Engineer: A leucine in a helix near the target's C-terminus is the landmark of this site. The target is the regulatory protein RecX from Pseudomonadota, with this sequence: MAVTLRDRALRLLARREHSRAELQRKLTLHAGAGDDLEGLLDELEREGWLSERRLVEQVVASSSGRYGSLRIARELREKGISGPLAEAAVREARAQDEASCRAVWEKKFGRMPRTLAERARQARFLQSRGFSLEVIGKVLKGLAED

The starting design is a minibinder of 77 residues: NQREARDIYQELMGMALNSYHARRAESRERHADPADREAYERELRRIHRDYVRLVARLTPQFRREMAAARREARRRA

Predicted complex (target, then binder):
């Protein structure tokens, strides 16, 4: 019995959210000359099975309190989400970056660096969590208060 | 020691420069539409200012670390 392109798409979406680009890539391997892949994807979006908004919300939620906007931007890019939806999510995450970075820093270190070596170690860790050096610099500038 | 302080300073400066270039590349990507030219130019100025401020904070710290390293080397001689 032949599995339709739509059947394949619904099975994939039942397992987890997909971006339009990711689903297109997976389905292209199975599309024949008579298939309208773009039309199917439009239909799935209209029906609510395919939602890039829900996927973006999942990425943002899973990153909350743990990662900065640069990590979120990279993850969305890797999932094939671009354009206004991705830009809005990254902009919102960037607005929270200083607070998030400070919270992560407090939990991991809790004291200001006193040497260049300490500053470099703390900066490397925070950068690995997806915070920009601009944000990290604001969080670590407590040395200047003395 | 002086070599260690210099190596760490160079690492921090490299991180700052890499961040500067990455931010400019990302901004160019987001502002590909000609209608966004003024917003793009404002963001580039902001990115540059942030880079200059970061470098300015690191330079005095490096000078202090080098001076301390020179004093320690003289005491050990």
């Amino acid at each position: 019995m032949a599995v339709t392109l739509r059947d394949r798409a619904l099975r994939l979406l039942a397992r987890r959210e997909h971006s339009r680009a990711e689903l297109q890539r997976k389905l292209t391997l199975h599309a024949g000359a008579g298939d309208d892949l773009e039309g199917l994807l439009d239909e799935l979006e209209r029906e609510g099975w395919l939602s890039e908004r829900r996927l973006v919300e999942q990425v943002v939620a899973s990153s909350s309190g743990r990662y900065g906007s640069l990590r979120i931007a990279r993850e969305l890019r890797e999932k094939g989400i671009s354009g206004p939806l991705a830009e809005a999510a990254v902009r919102e995450a960037r607005a929270q970056d200083e607070a998030s970075c400070r919270a992560v820093w407090e939990k991991k270190f809790g004291r200001m660096p006193r040497t260049l070596a300490e500053r470099a170690r703390q900066a490397r860790f925070l950068q690995s969590r997806g915070f920009s050096l601009e944000v990290i610099g604001k969080v670590l500038k407590g040395l200047a208060e003395d | 020691n002086q070599r260690e302080a210099r190596d760490i300073y160079q690492e921090l400066m490299g991180m700052a420069l890499n961040s500067y270039h990455a931010r400019r590349a990302e901004s160019r990507e987001r502002h590909a539409d000609p209608a966004d030219r003024e917003a793009y130019e404002r963001e580039l100025r902001r990115i540059h200012r942030d880079y200059v401020r970061l470098v300015a904070r690191l330079t005095p710290q490096f000078r202090r670390e080098m001076a301390a390293a020179r004093r320690e080397a003289r005491r050990r001689a």

How are its variants judged?

Analyst: Each is compared with the baseline, the best design up to that point, and a substitution carries forward only if it ranks higher. All structures and binding effects are computational predictions, with no experimental measurement behind them.

Engineer: Is the p.Glu65Met variant a better binder than the starting baseline?

Analyst: No, it is predicted to be poorer. The substitution replaces an acidic side chain in the binder's second helix with a flexible, nonpolar one. Neither version can be placed reliably on the target, so contacts cannot explain the drop.

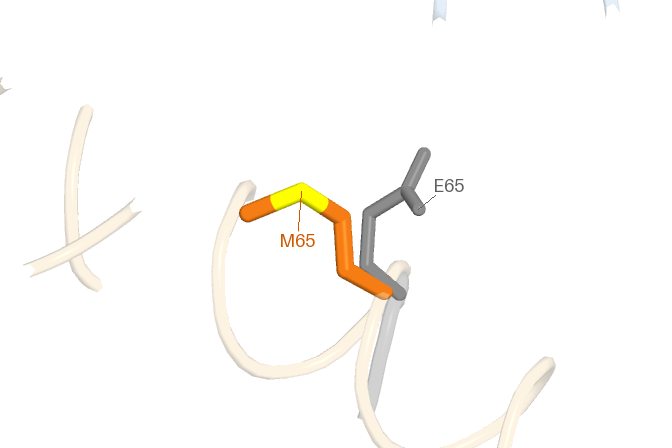
Close-up of p.Glu65Met with the old binder laid onto the new pose, old side chain gray and new orange; target residues, blue in close-ups, are too distant to be drawn here. Here and below, any dashes link polar atoms that lie close in one sampled model; only those that persist from model to model count as bonds in the text.

Engineer: Does p.Ser19Ala make the association with the target less stable?

Analyst: Yes, the modelled association is less stable. This position in the binder's first helix stays small but loses its hydroxyl. The binding arrangement is uncertain before and after, so I cannot name a partner for that hydroxyl.

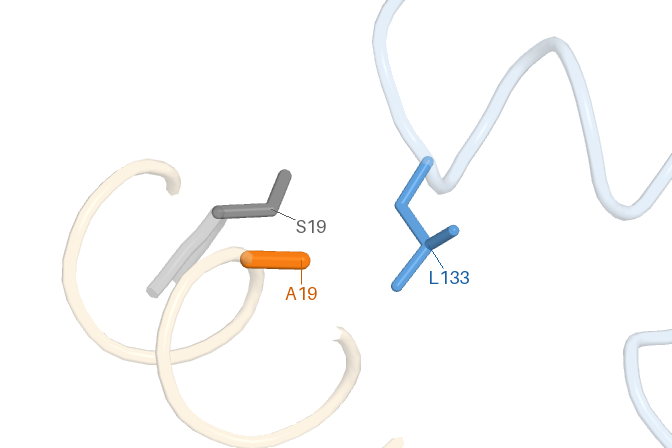
Close-up of p.Ser19Ala with target Leu133.

Engineer: What is the predicted effect of p.Arg30Gln on binding?

Analyst: None. The baseline, with arginine in this first-helix position, has no dependable placement. In the variant, the neutral glutamine only grazes target Arg94, probably too lightly to matter. Binder Arg30 stays.

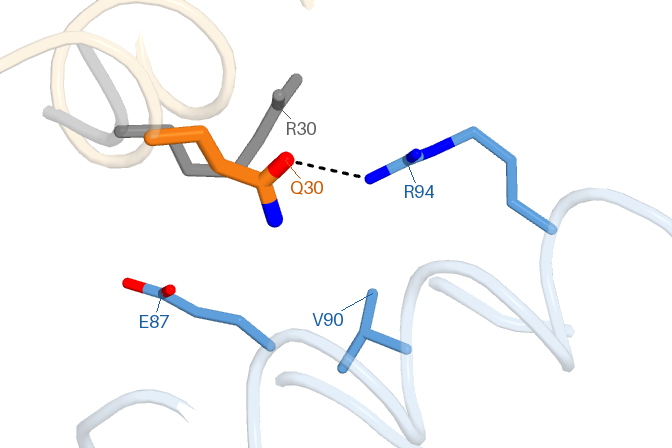
Close-up of p.Arg30Gln with target Glu87, Val90 and Arg94.

Engineer: Is p.Leu12Ala good or bad for binding?

Analyst: Bad, by the prediction. Alanine cuts a sizeable hydrophobic side chain in the first helix down to a methyl group. That may leave less surface to bury, although neither version docks clearly enough to show it.

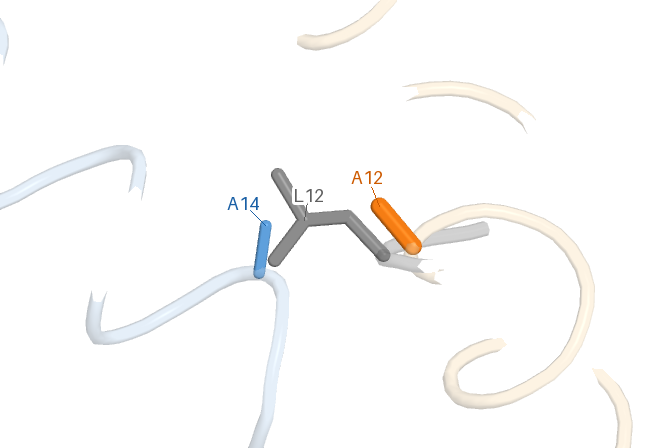
Close-up of p.Leu12Ala with target Ala14, the old binder laid onto the new pose.

Engineer: Does p.Met15Ser give a better binder than the baseline?

Analyst: No, it is expected to bind less well. A long nonpolar side chain in the first helix becomes short and polar. Lost hydrophobic surface is again a possible cause, but there are no trustworthy contacts to compare.

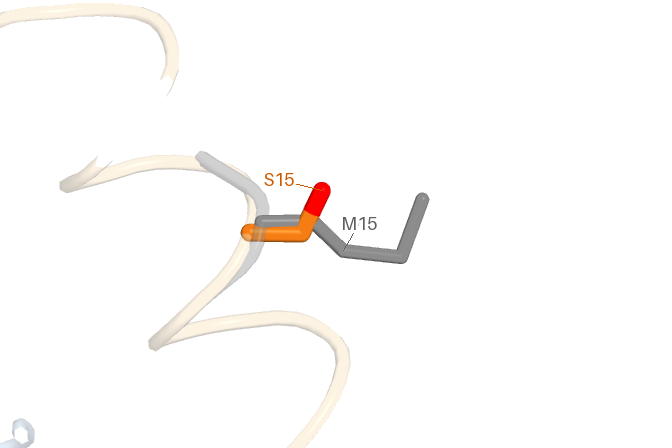
Close-up of p.Met15Ser, the old binder laid onto the new pose, with no target residue near enough to draw.

Engineer: Is the complex less stable with p.Phe62Arg?

Analyst: Yes, its computed stability falls. An aromatic ring in the second helix gives way to a charged group, which is generally costly to bury. Whether that applies here is unclear, since both placements are uncertain.

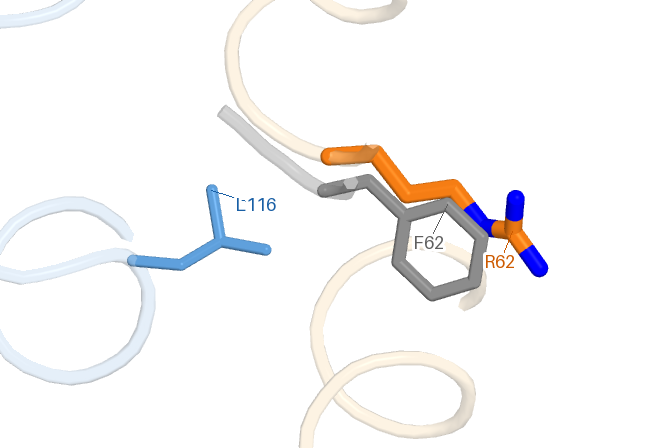
Close-up of p.Phe62Arg with target Leu116.

Engineer: What verdict describes the predicted consequence of p.Gln61Tyr?

Analyst: Decline. Tyrosine puts a bulky ring where the second helix has a flexible amide. Both can form hydrogen bonds, with different reach and geometry, but neither model is firm enough to reveal a cause.

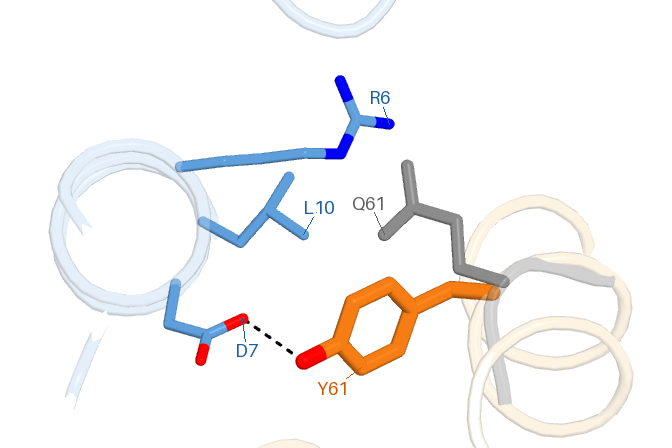
Close-up of p.Gln61Tyr with target Arg6, Asp7 and Leu10, the old binder laid onto the new pose.

Engineer: Good or bad for binding: p.Ala5Phe?

Analyst: Bad, as modelled. The substitution adds a large ring near the beginning of the first helix. The binder lacks a well-defined position on the target either way, so the loss has no explanation in contacts.

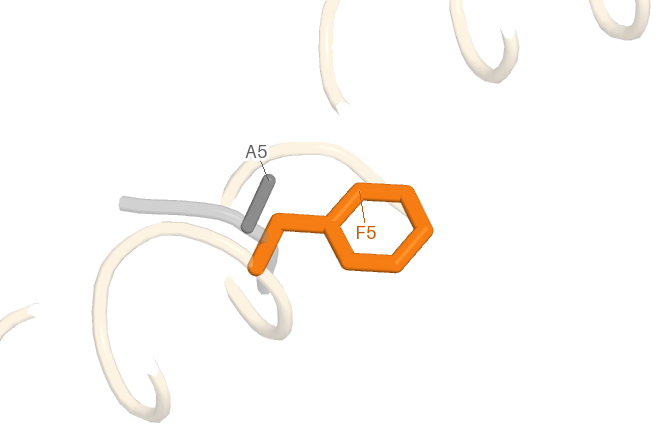
Close-up of p.Ala5Phe, with no target residue near enough to draw.

Engineer: Does the p.Arg23Tyr variant bind better than the baseline?

Analyst: No, predicted binding is poorer. The first helix exchanges a positive charge for a neutral aromatic side chain. The charge may be useful, though with both arrangements unresolved that is only a guess.

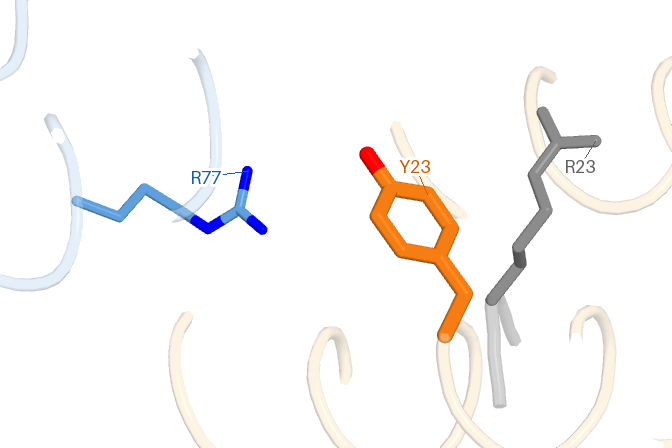
Close-up of p.Arg23Tyr with target Arg77, the old binder laid onto the new pose.

Engineer: Does p.Glu65Leu destabilize the association?

Analyst: Yes, it is predicted to, again with no reliable contacts for either version. Leucine and methionine both rank below glutamate here, which hints that this second-helix position benefits from its carboxylate. The starting design is still the baseline.

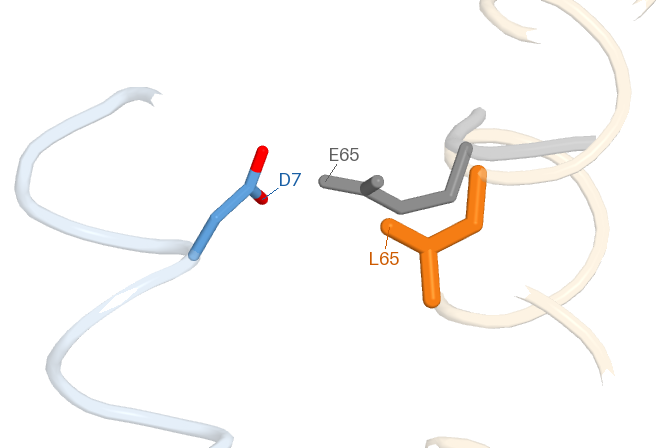
Close-up of p.Glu65Leu with target Asp7, the old binder laid onto the new pose.

Engineer: How would you sum up p.Ile8Gly?

Analyst: Improvement, and the predicted gain is large. With isoleucine in this first-helix position, the binder has no convincing placement. With glycine it has one, in which Gly8 lightly brushes target Leu116, Ala117 and Ala120.

Glycine has no side chain to bury and usually makes a helix less stable, so the likely benefit is room. Those target residues form a helical surface that the binder's backbone approaches closely, and a branched isoleucine could hold the helices apart. This variant becomes the baseline, and Gly8 carries forward.

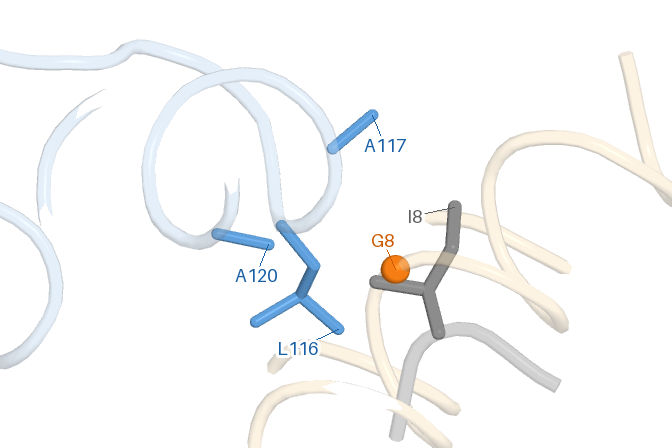
Close-up of p.Ile8Gly with target Leu116, Ala117 and Ala120.

Engineer: On that baseline, is p.Glu65Phe good or bad for binding?

Analyst: Bad, with a large predicted loss. Binder Glu65 rests against target Thr115 and Leu116 and hydrogen-bonds to the Leu116 backbone. Phenylalanine cannot form that bond and keeps no consistent contact. Elsewhere, binder Tyr9 and Leu12 lose their packing against target Leu116, and binder Ser19 leaves target Leu133, although binder Met15 gains contact with target Arg124.

I infer that the backbone hydrogen bond helps align the wider interface. That would also fit the poorer results with methionine and leucine, whose side chains cannot replace the carboxylate either.

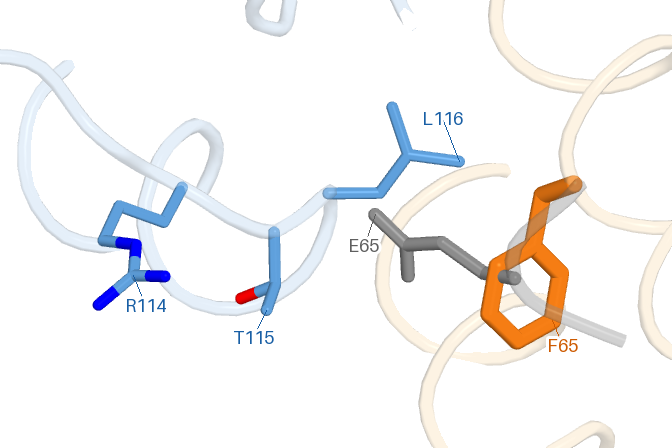
Close-up of p.Glu65Phe with target Arg114, Thr115 and Leu116.

Engineer: Is the p.Ser19Asn variant a better binder than the baseline?

Analyst: No, they are predicted to be on par. Binder Ser19 lies against target Leu133, and asparagine keeps that contact while adding a hydrogen bond to target Glu134. Polar groups give up bonds to water when they pair, which may cancel the benefit. The baseline keeps serine.

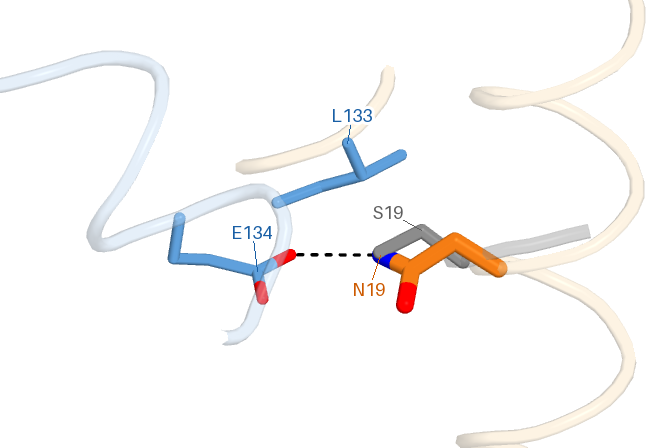
Close-up of p.Ser19Asn with target Leu133 and Glu134.

Engineer: Does p.Arg23Pro make the association less stable?

Analyst: Yes, far less stable in the prediction. Binder Arg23 lies alongside target Glu134 and forms a salt bridge with it. With proline, the binder can no longer be placed with confidence. Proline removes the charge and also lacks the backbone amide hydrogen that a helix relies on. The decline with tyrosine is consistent with a role for charge, but this variant cannot separate the two effects.

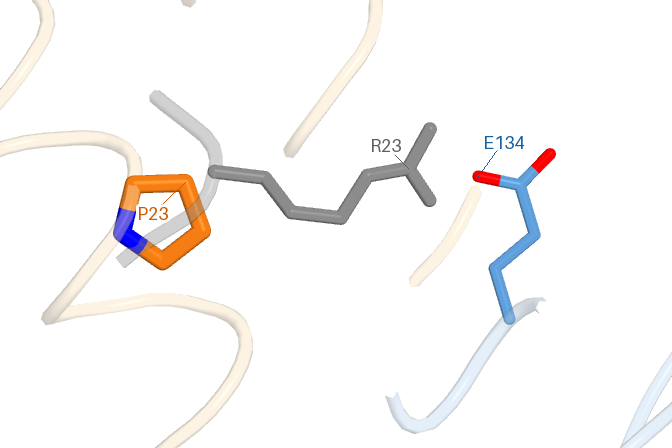
Close-up of p.Arg23Pro with target Glu134.

Engineer: What change in binding is expected from p.Arg46Lys?

Analyst: None. Neither arginine nor lysine makes a lasting contact with the target from this second-helix position. The positive charge is also preserved, so any longer-range attraction is probably similar. Binder Arg46 stays.

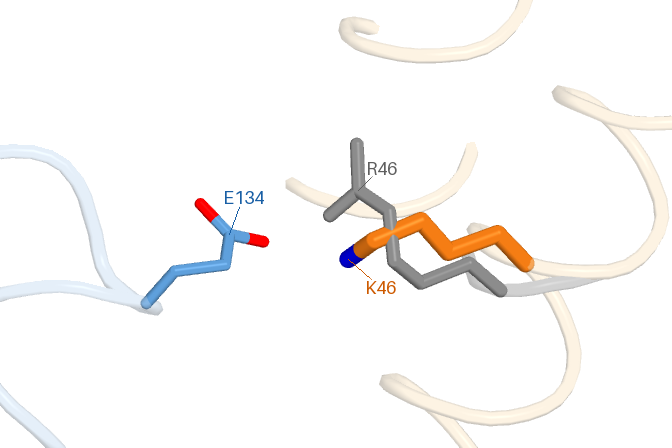
Close-up of p.Arg46Lys with target Glu134.

Engineer: Good or bad for binding: p.Arg57Ile?

Analyst: Good, as predicted binding improves. Arg57, in the binder's second helix, has no persistent target partner, whereas isoleucine nestles against Ala144 in the target's C-terminal loop. Binder Gln61 also gains a hydrogen bond to target Arg119.

A compact hydrophobic side chain plausibly suits alanine's methyl group better than a long charged one does. The gain could come from that packing, the new hydrogen bond or both. This variant becomes the baseline.

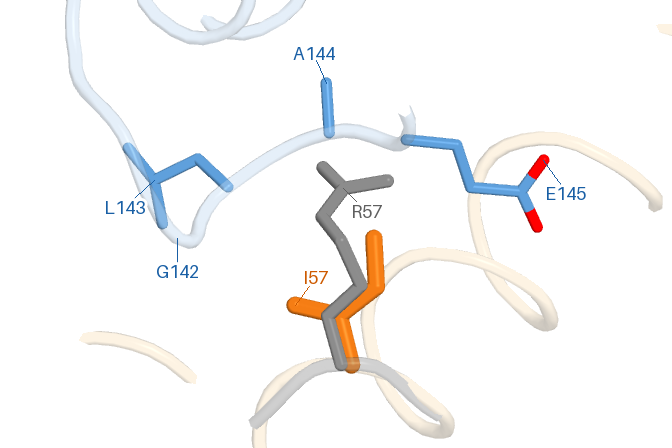
Close-up of p.Arg57Ile with target Gly142, Leu143, Ala144 and Glu145.

Engineer: Which design ranks best overall?

Analyst: The one carrying p.Ile8Gly and p.Arg57Ile. It is predicted to bind far better than the start, and its interface is modelled with confidence. Its sequence is: NQREARDGYQELMGMALNSYHARRAESRERHADPADREAYERELRRIHRDYVRLVAILTPQFRREMAAARREARRRA

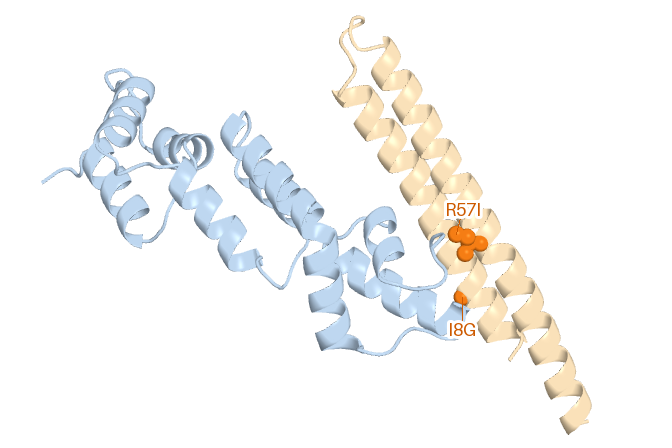
The whole final complex, target pale blue and binder pale orange, with orange spheres marking p.Ile8Gly and p.Arg57Ile.

Engineer: What does this target want from a binder?

Analyst: The predictions favor surrounding the landmark leucine, target Leu116, from both binder helices. Binder Tyr9, Leu12 and Phe62 supply aromatic or aliphatic surface against it, with Leu12 also reaching target Arg119 and Ala120. Binder Gln61 and Glu65 pack there too, while hydrogen-bonding to target Arg119 and the Leu116 backbone, respectively. Nearby, binder position 8 appears to need minimal bulk, although glycine is the only replacement examined.

Hydrophobic side chains also suit the neighboring surface. Binder Met15 spans target Ala123, Arg124 and Leu133, binder Leu54 meets target Leu133 and Leu143, and binder Ile57 covers target Ala144. At binder position 19, a small polar residue, serine or asparagine, fits beside target Leu133.

Complementary charges complete the interface, with salt bridges from binder Glu11 to target Arg124 and from binder Arg23 to target Glu134. Binder Asp50 sits near that same glutamate and may repel it, but no variant tests this.

The predictions argue most strongly against isoleucine at binder position 8, proline at 23 and phenylalanine at 65. With less structural support, they also disfavor other nonpolar replacements for binder Glu65, shrinking Leu12 or Met15, alanine at 19, arginine at 62, and aromatic rings at 5, 23 or 61. They favor a binder that leaves room for close approach, covers the nonpolar surface and keeps its polar anchors.